# Redesigning a nanobody against a bacterial YdhG-like protein

The target is a bacterial YdhG-like domain-containing protein.

Target sequence: MSETNQCESLEAYFNAQPEKTKQALLKLKECNLEVIPNTTELFNYNIPAYTLVEEGKREQQIMIAGYENHVGFYPNSTTIEKFKTELNGNKTGKGTVQFPLDKPLPKELIIKMIKFRLELLNTTKT

Starting nanobody, numbered sequentially along the chain: QVQLVETGGGLVQPGGSLRLSCTASGFSISTYPMTWYRQAPGKQRELVAVIWVRLNEINYTDSVRGRFTISRDNTKNMVYLQMNSLKPEDTAVYYCNVLIRSSWGQGTQVTVSS

Folding the sequences together gives this model.
Amino acid sequence: MSETNQCESLEAYFNAQPEKTKQALLKLKECNLEVIPNTTELFNYNIPAYTLVEEGKREQQIMIAGYENHVGFYPNSTTIEKFKTELNGNKTGKGTVQFPLDKPLPKELIIKMIKFRLELLNTTKT
Amino acid sequence: QVQLVETGGGLVQPGGSLRLSCTASGFSISTYPMTWYRQAPGKQRELVAVIWVRLNEINYTDSVRGRFTISRDNTKNMVYLQMNSLKPEDTAVYYCNVLIRSSWGQGTQVTVSS
């Protein structure tokens, strides 16, 4: 699959979102770019994904998704567990958290979560 | 071809200072978070310091905060680690690295001994 085809799929995905969802999703994307400016943006399982290591696969990516009344943030189960106290006001799953559209995104918390996941994956264990 | 070359290590007495340099080639450091790690004998490599580019932030591990300073020179494509008030527990091989990539240099040995 070419980079051009991925770019068109990503553009279509963002443009298909309801306007309020699109704006929140773009803010969530920006949080990833602030931590990892040279990340690769991919389209995995019909949602945007951001690599945390060069050529990283699913577990080495963060995904985001738009929904009618929230955005989904997929920073891996280890990250959700690490921040579960800070996330106790949000719906969470094993590797997911929902951020409702009727509240501002908690940008500082999201950035901390991305930093944590990136640092964890870049730690050498030998 | 991405390369990272660390220099500036050596033998120093406790309380002394060293300045480590990291020369990067094959990419521009201006857009990547740059790090220093260290590995003491028989231990895991541990993070020492990070420059976060777009966040305009610097983070240090607790054991070096106030004593070590990470900096960079984008014009020379170099990263530095100024190490002051050195302690025997700072003895390690020091590596610079770029987050998101798994490229490692050879490292530079720092030995703090009385």
């Amino acid at each position: 699959m070419s980079e051009t085809n991925q770019c068109e799929s990503l553009e279509a995905y963002f443009n298909a979102q309801p306007e309020k969802t699109k704006q929140a999703l773009l803010k969530l994307k920006e949080c990833n770019l602030e931590v990892i400016p040279n990340t690769t943006e991919l389209f995995n399982y019909n949602i945007p994904a951001y690599t945390l290591v060069e050529e990283g696969k699913r577990e080495q990516q963060i995904m985001i998704a738009g929904y009618e009344n929230h955005v989904g943030f997929y920073p891996n189960s280890t990250t959700i567990e690490k921040f579960k106290t800070e996330l106790n006001g949000n719906k969470t799953g094993k590797g997911t958290v929902q951020f409702p559209l009727d509240k501002p995104l908690p940008k500082e918390l999201i950035i901390k979560m991305i930093k944590f996941r990136l640092e964890l994956l870049n730690t050498t264990k030998t | 071809q991405v390369q990272l070359v660390e220099t500036g290590g050596g033998l120093v007495q406790p309380g002394g200072s060293l300045r480590l340099s990291c020369t990067a080639s094959g990419f521009s450091i201006s857009t990547y978070p740059m790090t220093w790690y260290r590995q003491a004998p028989g231990k895991q490599r541990e993070l020492v310091a990070v420059i976060w580019v777009r966040l305009n932030e610097i983070n240090y591990t607790d054991s070096v905060r106030g004593r070590f300073t990470i900096s960079r020179d984008n014009t020379k494509n170099m990263v530095y680690l100024q190490m002051n008030s050195l302690k025997p527990e700072d003895t390690a091989v020091y590596y610079c690295n770029v987050l998101i990539r798994s490229s490692w240099g050879q490292g530079t040995q720092v030995t703090v001994s009385s």

Every structure and every effect on binding described here is a computer prediction, not a measurement.

Trial 1. Changing the nanobody's tyrosine 32 to lysine in CDR1 and arginine 54 to serine in CDR2 is strongly disfavored by the calculation. In the starting design, Tyr32 rests against the target's Asn38, and Arg54 lies along its Glu34 and Pro37. The variant has no reliable pose. Serine probably cannot cover the surface that arginine reaches, but the two changes cannot be separated here. The start remains the running best.

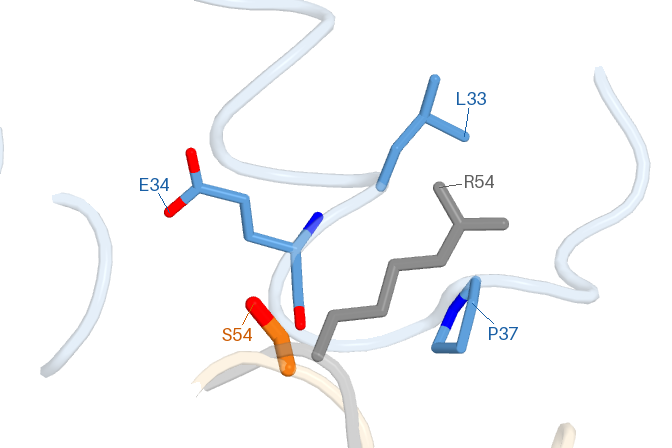
Arginine 54 to serine, laid onto the earlier pose near target Leu33, Glu34 and Pro37, with the old side chain gray, the new one orange and target residues blue. Throughout, dashed lines are the polar contacts of just the one model drawn; only those that persist from model to model count as bonds in the text.

Trial 2. Isoleucine 100 to threonine and serine 102 to asparagine, both in CDR3, leave the calculation about indifferent. Ile100 packs against the target's Ile36, Thr39, Leu52 and Val53 and makes a backbone-to-backbone hydrogen bond with Glu54. Threonine keeps the bond but trades that packing for the target's Leu118. Asn102 hydrogen-bonds to target Lys125, whereas serine had no steady partner. New polar contacts may offset the lost packing, and neither change is kept.

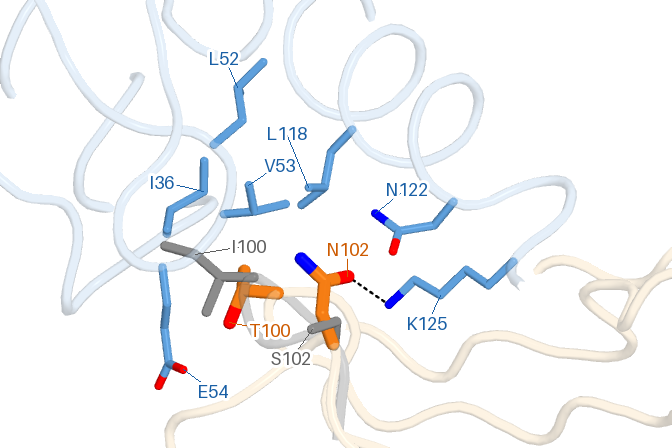
Isoleucine 100 to threonine and serine 102 to asparagine, with target Leu52, Val53, Glu54, Leu118 and Lys125.

Trial 3. The calculation disfavors isoleucine 100 to valine on its own. No dependable pose emerges. Valine is only one carbon smaller, which suggests that the largely nonpolar patch around the target's Leu52 and Val53 is sensitive to how well it is filled. Ile100 stays.

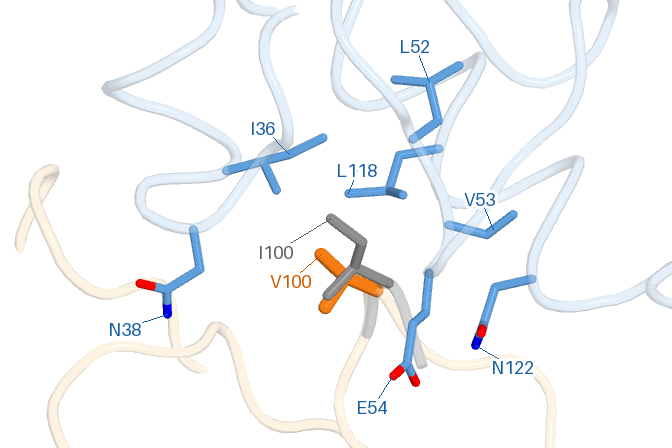
Isoleucine 100 to valine, with target Ile36, Leu52, Val53 and Glu54.

Trial 4. Leucine 99 to tyrosine with serine 102 to asparagine is strongly favored by the calculation. Tyr99, in CDR3, packs against the same target helix residues as leucine did, Leu118 and Asn122, while Asn102 only grazes target Val53. A broad ring with a polar tip plausibly suits this mixed surface, although neither change is tested alone. Both enter the running best.

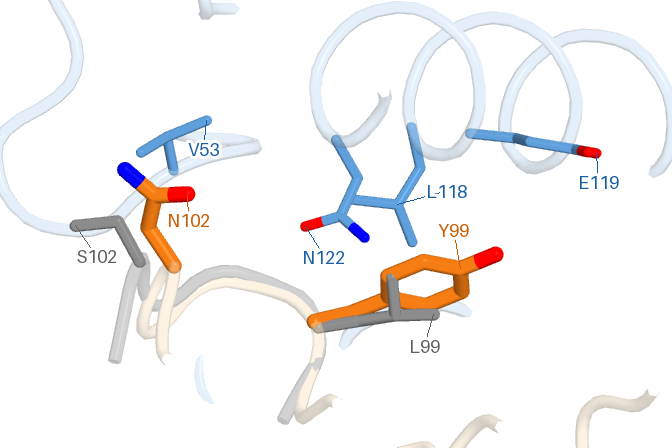
Leucine 99 to tyrosine and serine 102 to asparagine, with target Val53, Leu118, Glu119 and Asn122.

Trial 5. In CDR2, tryptophan 52 to glutamine with asparagine 59 to glutamine is heavily disfavored. Trp52 covers the target's Val35, Lys115 and Leu118, and Asn59 hydrogen-bonds to that same lysine. The variant cannot be placed with confidence. Losing a large ring from a nonpolar surface is a likely cause, though lengthening residue 59 could also upset its hydrogen bond. Both are discarded.

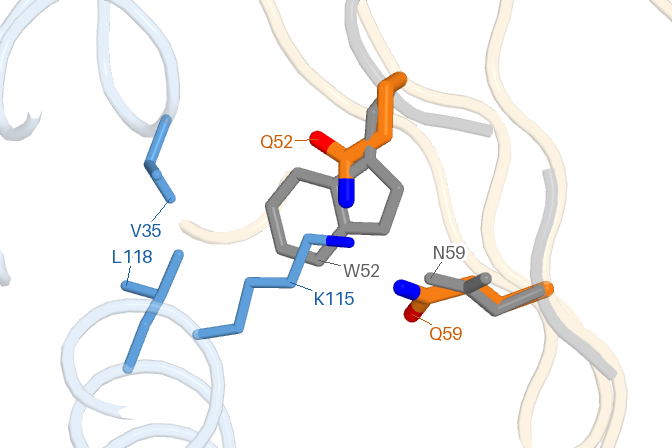
Tryptophan 52 and asparagine 59 to glutamine, laid onto the earlier pose with target Val35, Lys115 and Leu118.

Trial 6. Valine 98 to leucine and tyrosine 99 to arginine, neighbors in CDR3, are together disfavored by a wide margin. Val98 has no steady target contact, whereas Tyr99 lies on the target's Leu118 and Asn122. The new pose is uncertain. A flexible, charged chain may cover leucine poorly, and the change at 98 could also disturb the loop. The running best stands.

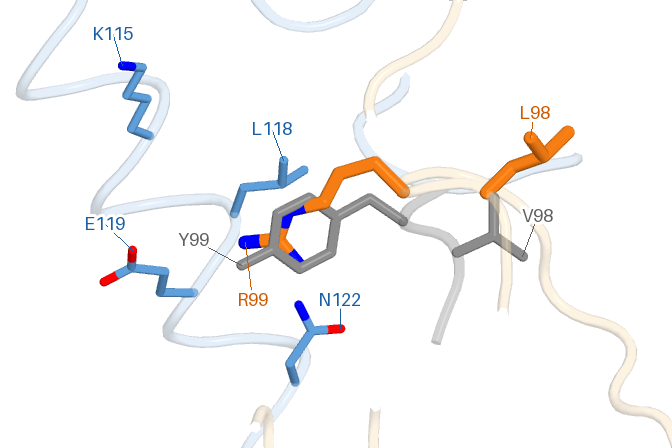
Valine 98 to leucine and tyrosine 99 to arginine, with target Lys115, Leu118, Glu119 and Asn122.

Trial 7. The calculation strongly disfavors proline 33 to isoleucine, in CDR1, combined with arginine 54 to tryptophan. In the running best, Pro33 just brushes target Val35, and Arg54 adds a salt bridge with target Glu30 to its packing on Glu34 and Pro37. No convincing pose remains. Tryptophan cannot supply the positive charge, and replacing proline frees the backbone, so either could be responsible. Neither is retained.

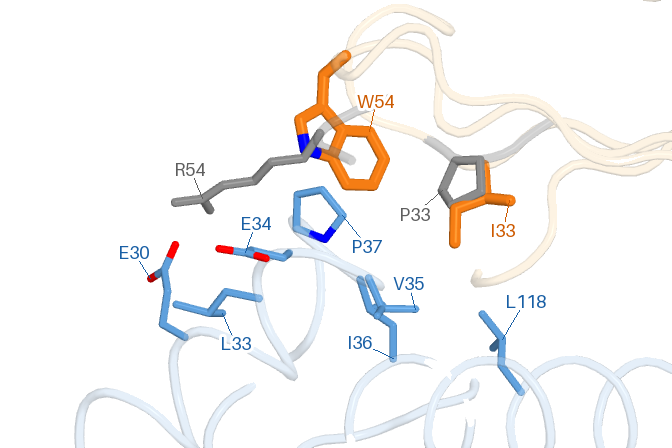
Proline 33 to isoleucine and arginine 54 to tryptophan, laid onto the earlier pose with target Glu30, Glu34, Val35 and Pro37.

Trial 8. Tryptophan 52 to tyrosine plus isoleucine 100 to threonine is also strongly disfavored. Tyr52 still meets the target's Val35 and Lys115 and gains a hydrogen bond to Glu119, but leaves Leu118. Thr100 keeps only its backbone bond to target Glu54, and the nanobody's Leu55 slips off target Glu34 and Val35. The added hydrogen bond apparently cannot make up for packing lost in both loops. The pair is dropped.

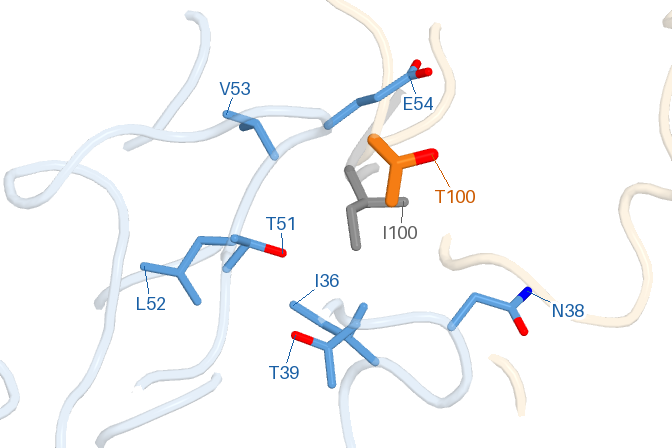
Isoleucine 100 to threonine, with target Ile36, Thr39, Leu52, Val53 and Glu54.

Trial 9. Tyrosine 32 to asparagine with arginine 54 to tryptophan is sharply disfavored by the calculation. Tyr32 had packed on target Asn38 and Arg54 had paired with target Glu30, but the variant lacks a trustworthy pose. Every design so far without Arg54 has fared badly, which hints that its charge and reach matter, though it has always been changed alongside something else. The running best is unchanged.

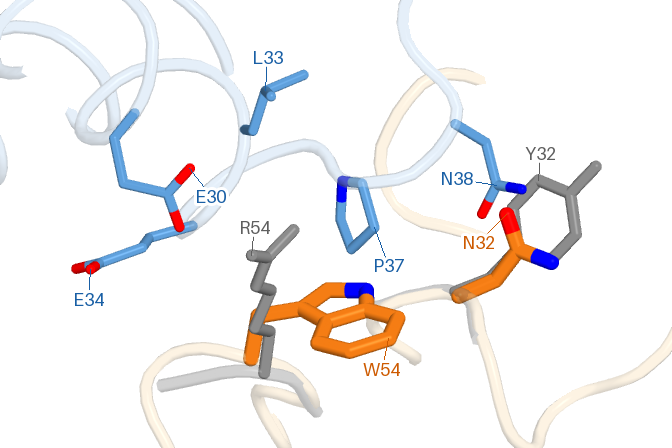
Tyrosine 32 to asparagine and arginine 54 to tryptophan, laid onto the earlier pose with target Glu30, Glu34, Pro37 and Asn38.

Trial 10. Tyrosine 32 to lysine, made alone, is favored. Lysine packs on target Asn38 as tyrosine did, but CDR3 rearranges. The backbone of Tyr99 now hydrogen-bonds to Asn38, and Asn102 bonds to the backbone of target Glu54. Ile100 shifts from the target's Ile36 and Thr39 toward Glu54, while the nanobody's Arg101 loses its salt bridge to that glutamate. The slimmer side chain may let CDR3 settle better. Lys32 joins the running best, and this result points to Ser54 as the problem in trial 1, although the surrounding design has since changed.

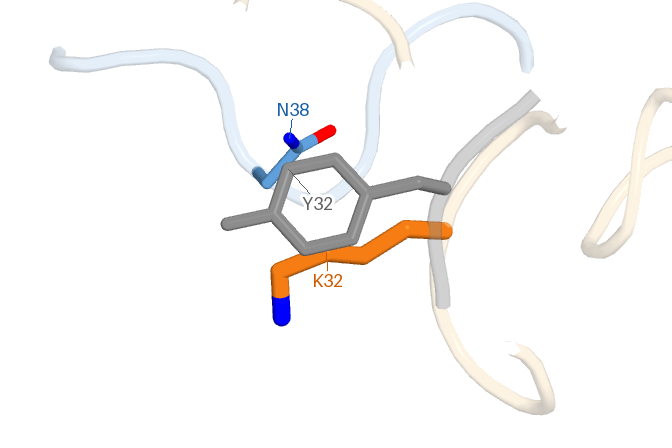
Tyrosine 32 to lysine, beside target Asn38.

Trial 11. Changing tyrosine 99 to glycine and asparagine 102 to histidine is heavily disfavored by the calculation. Glycine removes the ring that covers the target's Leu118 and Asn122, and histidine replaces the amide that bonds to the backbone of target Glu54. With no reliable pose and two CDR3 contacts altered, the cost cannot be apportioned. Neither is carried forward.

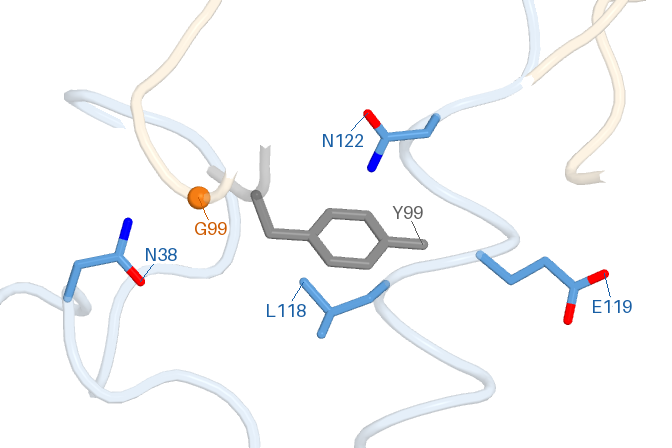
Tyrosine 99 to glycine, laid onto the earlier pose with target Asn38, Leu118, Glu119 and Asn122.

Trial 12. Leucine 55 to proline, in CDR2, together with isoleucine 100 to valine is strongly disfavored. Leu55 nestles against the target's Glu34, Val35 and Ile111, and Ile100 lies along target residues Thr51 to Glu54. The variant finds no secure placement. Valine was already unfavorable alone, and proline may add to the damage by shortening the side chain and constraining the loop. Both are set aside.

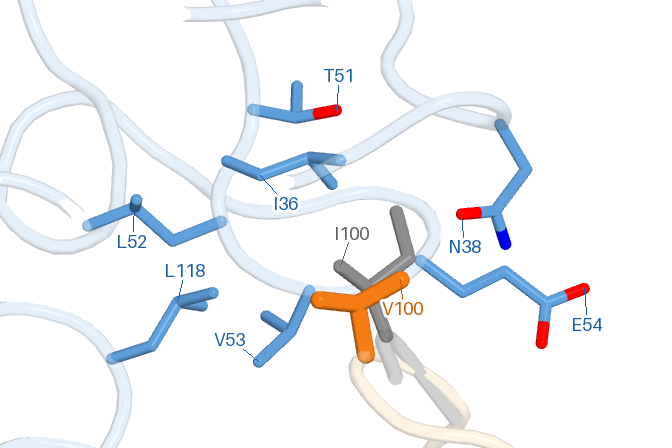
Isoleucine 100 to valine, with target Thr51, Leu52, Val53 and Glu54.

Trial 13. The calculation comes down heavily against arginine 54 to glutamine with leucine 55 to glutamate. Again the pose is uncertain. Glutamine gives up the salt bridge to target Glu30, while glutamate brings a negative charge to a site beside target Glu34 and the nonpolar Val35 and Ile111. Repulsion and poor burial are reasonable explanations. Arg54 and Leu55 remain.

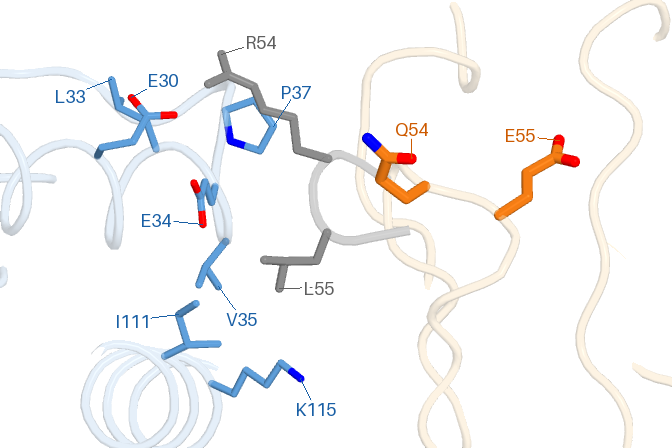
Arginine 54 to glutamine and leucine 55 to glutamate, laid onto the earlier pose with target Glu30, Glu34, Val35 and Ile111.

Trial 14. Proline 33 to valine, by itself, is strongly disfavored. Pro33 packs against the target's Pro37 in the running best, and the valine variant has no dependable pose. So modest a contact hardly explains so large an effect. Proline may be holding CDR1 in shape, which would also fit trial 7, and it stays.

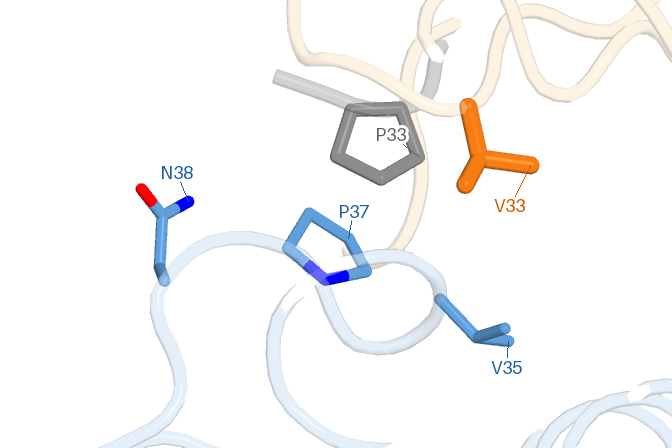
Proline 33 to valine, with target Val35, Pro37 and Asn38.

Trial 15. Tyrosine 99 to aspartate is disfavored by a large margin. The ring that lay on the target's Leu118 and Asn122 is gone, and the complex cannot be modelled confidently. A short, charged group is probably a poor cover for leucine, especially near the target's acidic Glu119. Tyr99 is retained.

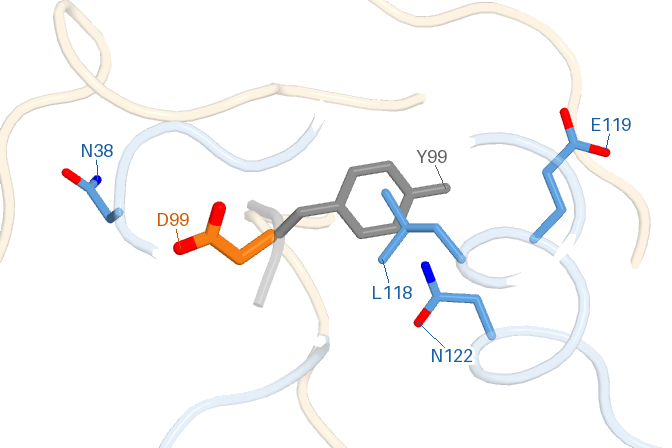
Tyrosine 99 to aspartate, with target Asn38, Leu118, Glu119 and Asn122.

Trial 16. Threonine 31 to aspartate in CDR1 and valine 98 to tyrosine in CDR3 are together favored by the calculation. Thr31 only skimmed target Pro37, and Asp31 skims both Pro37 and Asn38. Tyr98 lightly touches Asn38, where valine had no steady contact. These faint contacts do not explain the gain, and neither change can be credited separately. Both pass into the running best.

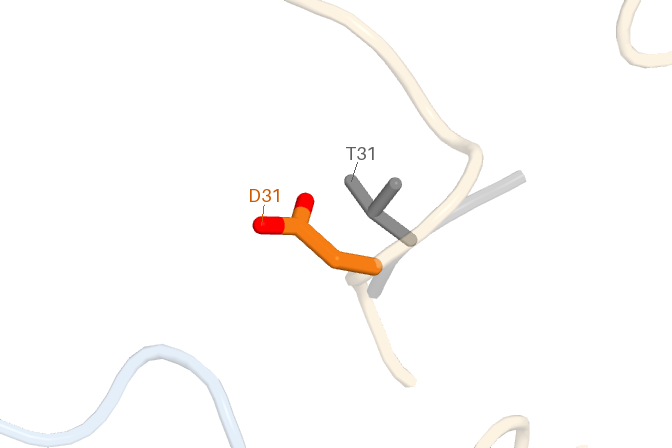
Threonine 31 to aspartate, with no target residue close enough to be drawn.

Trial 17. Isoleucine 100 to methionine with asparagine 102 to phenylalanine is strongly disfavored. Met100 keeps isoleucine's contacts and also reaches the target's Asn38, Thr39 and Thr51. Phe102 packs on target Val53 and Lys125 but cannot make asparagine's hydrogen bond to the Glu54 backbone, and the nanobody's Pro33 leaves target Pro37. Wider contact need not mean a better fit: those losses, or methionine's flexibility, may outweigh it. Neither change is adopted.

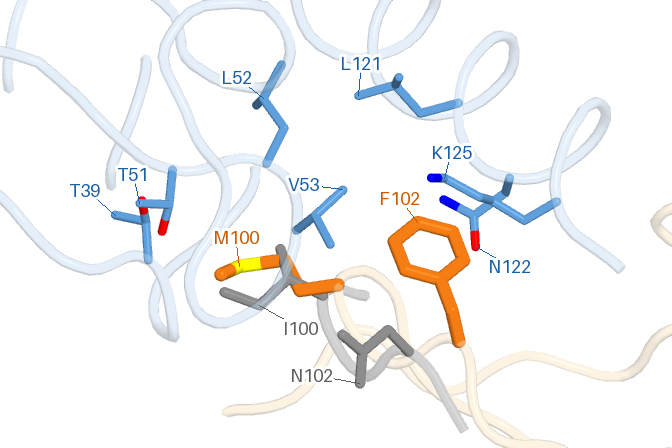
Isoleucine 100 to methionine and asparagine 102 to phenylalanine, with target Thr39, Thr51, Leu52, Val53 and Lys125.

Trial 18. The calculation strongly disfavors tyrosine 99 to glycine alone. The backbone hydrogen bond moves from target Asn38 to Asn122, and the packing on Leu118 and Asn122 disappears. The nanobody's Leu55 also loses target Val35. A backbone bond seems unable to stand in for the ring, and this change alone could account for trial 11. The running best keeps Tyr99.

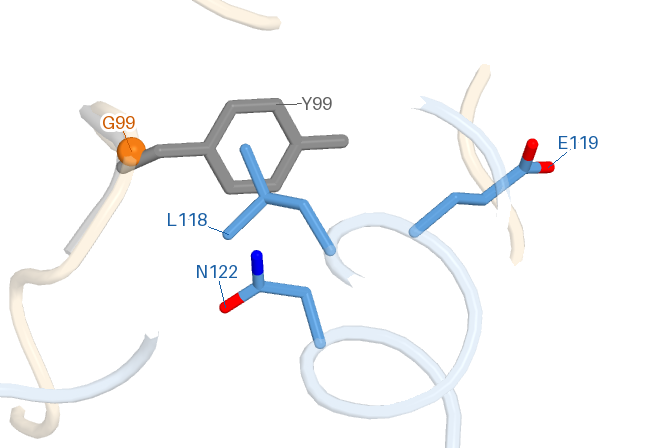
Tyrosine 99 to glycine, with target Leu118, Glu119 and Asn122.

The best design overall comes from trial 16 and carries Asp31, Lys32, Tyr98, Tyr99 and Asn102. The calculation favors it strongly over the start and is confident in its interface.

Final sequence: QVQLVETGGGLVQPGGSLRLSCTASGFSISDKPMTWYRQAPGKQRELVAVIWVRLNEINYTDSVRGRFTISRDNTKNMVYLQMNSLKPEDTAVYYCNYYIRNSWGQGTQVTVSS

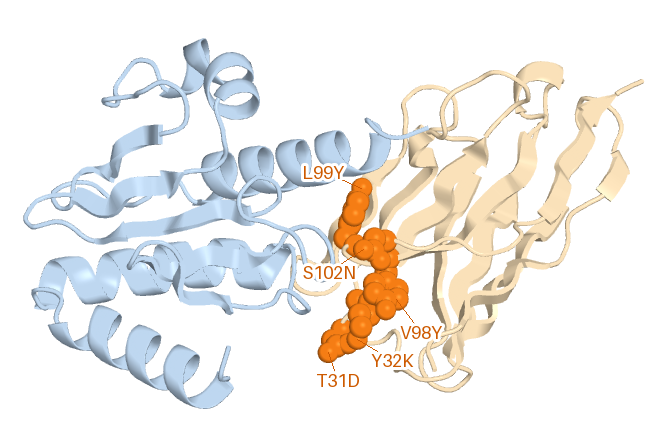
The final complex, with the target pale blue, the nanobody pale orange and side chains that differ from the start as orange spheres.

For this target, the predictions favor a binder that covers its nonpolar helical surface with substantial side chains. In CDR2, that means Trp52 on the target's Val35, Lys115 and Leu118, and Leu55 on Val35 and Ile111. The nanobody's Glu57 and Asn59 provide polar partners for Lys115, and a long, positive Arg54 suits the acidic stretch around target Glu34. These CDR2 preferences are inferred from contacts and paired changes.

In CDR3, the predictions favor tyrosine at 99 over the target's Leu118 and Asn122, isoleucine at 100 against Leu52 and Val53, and hydrogen bonds to the Glu54 backbone from residues 100 and 102. In CDR1, they favor keeping Pro33 and placing lysine rather than tyrosine at 32, beside target Asn38. Asp31 and Tyr98 are supported only as a pair. The predictions argue against glycine or charged residues at 99, shrinking Trp52 or Ile100, removing the charge at 54, and putting an acid or proline at 55.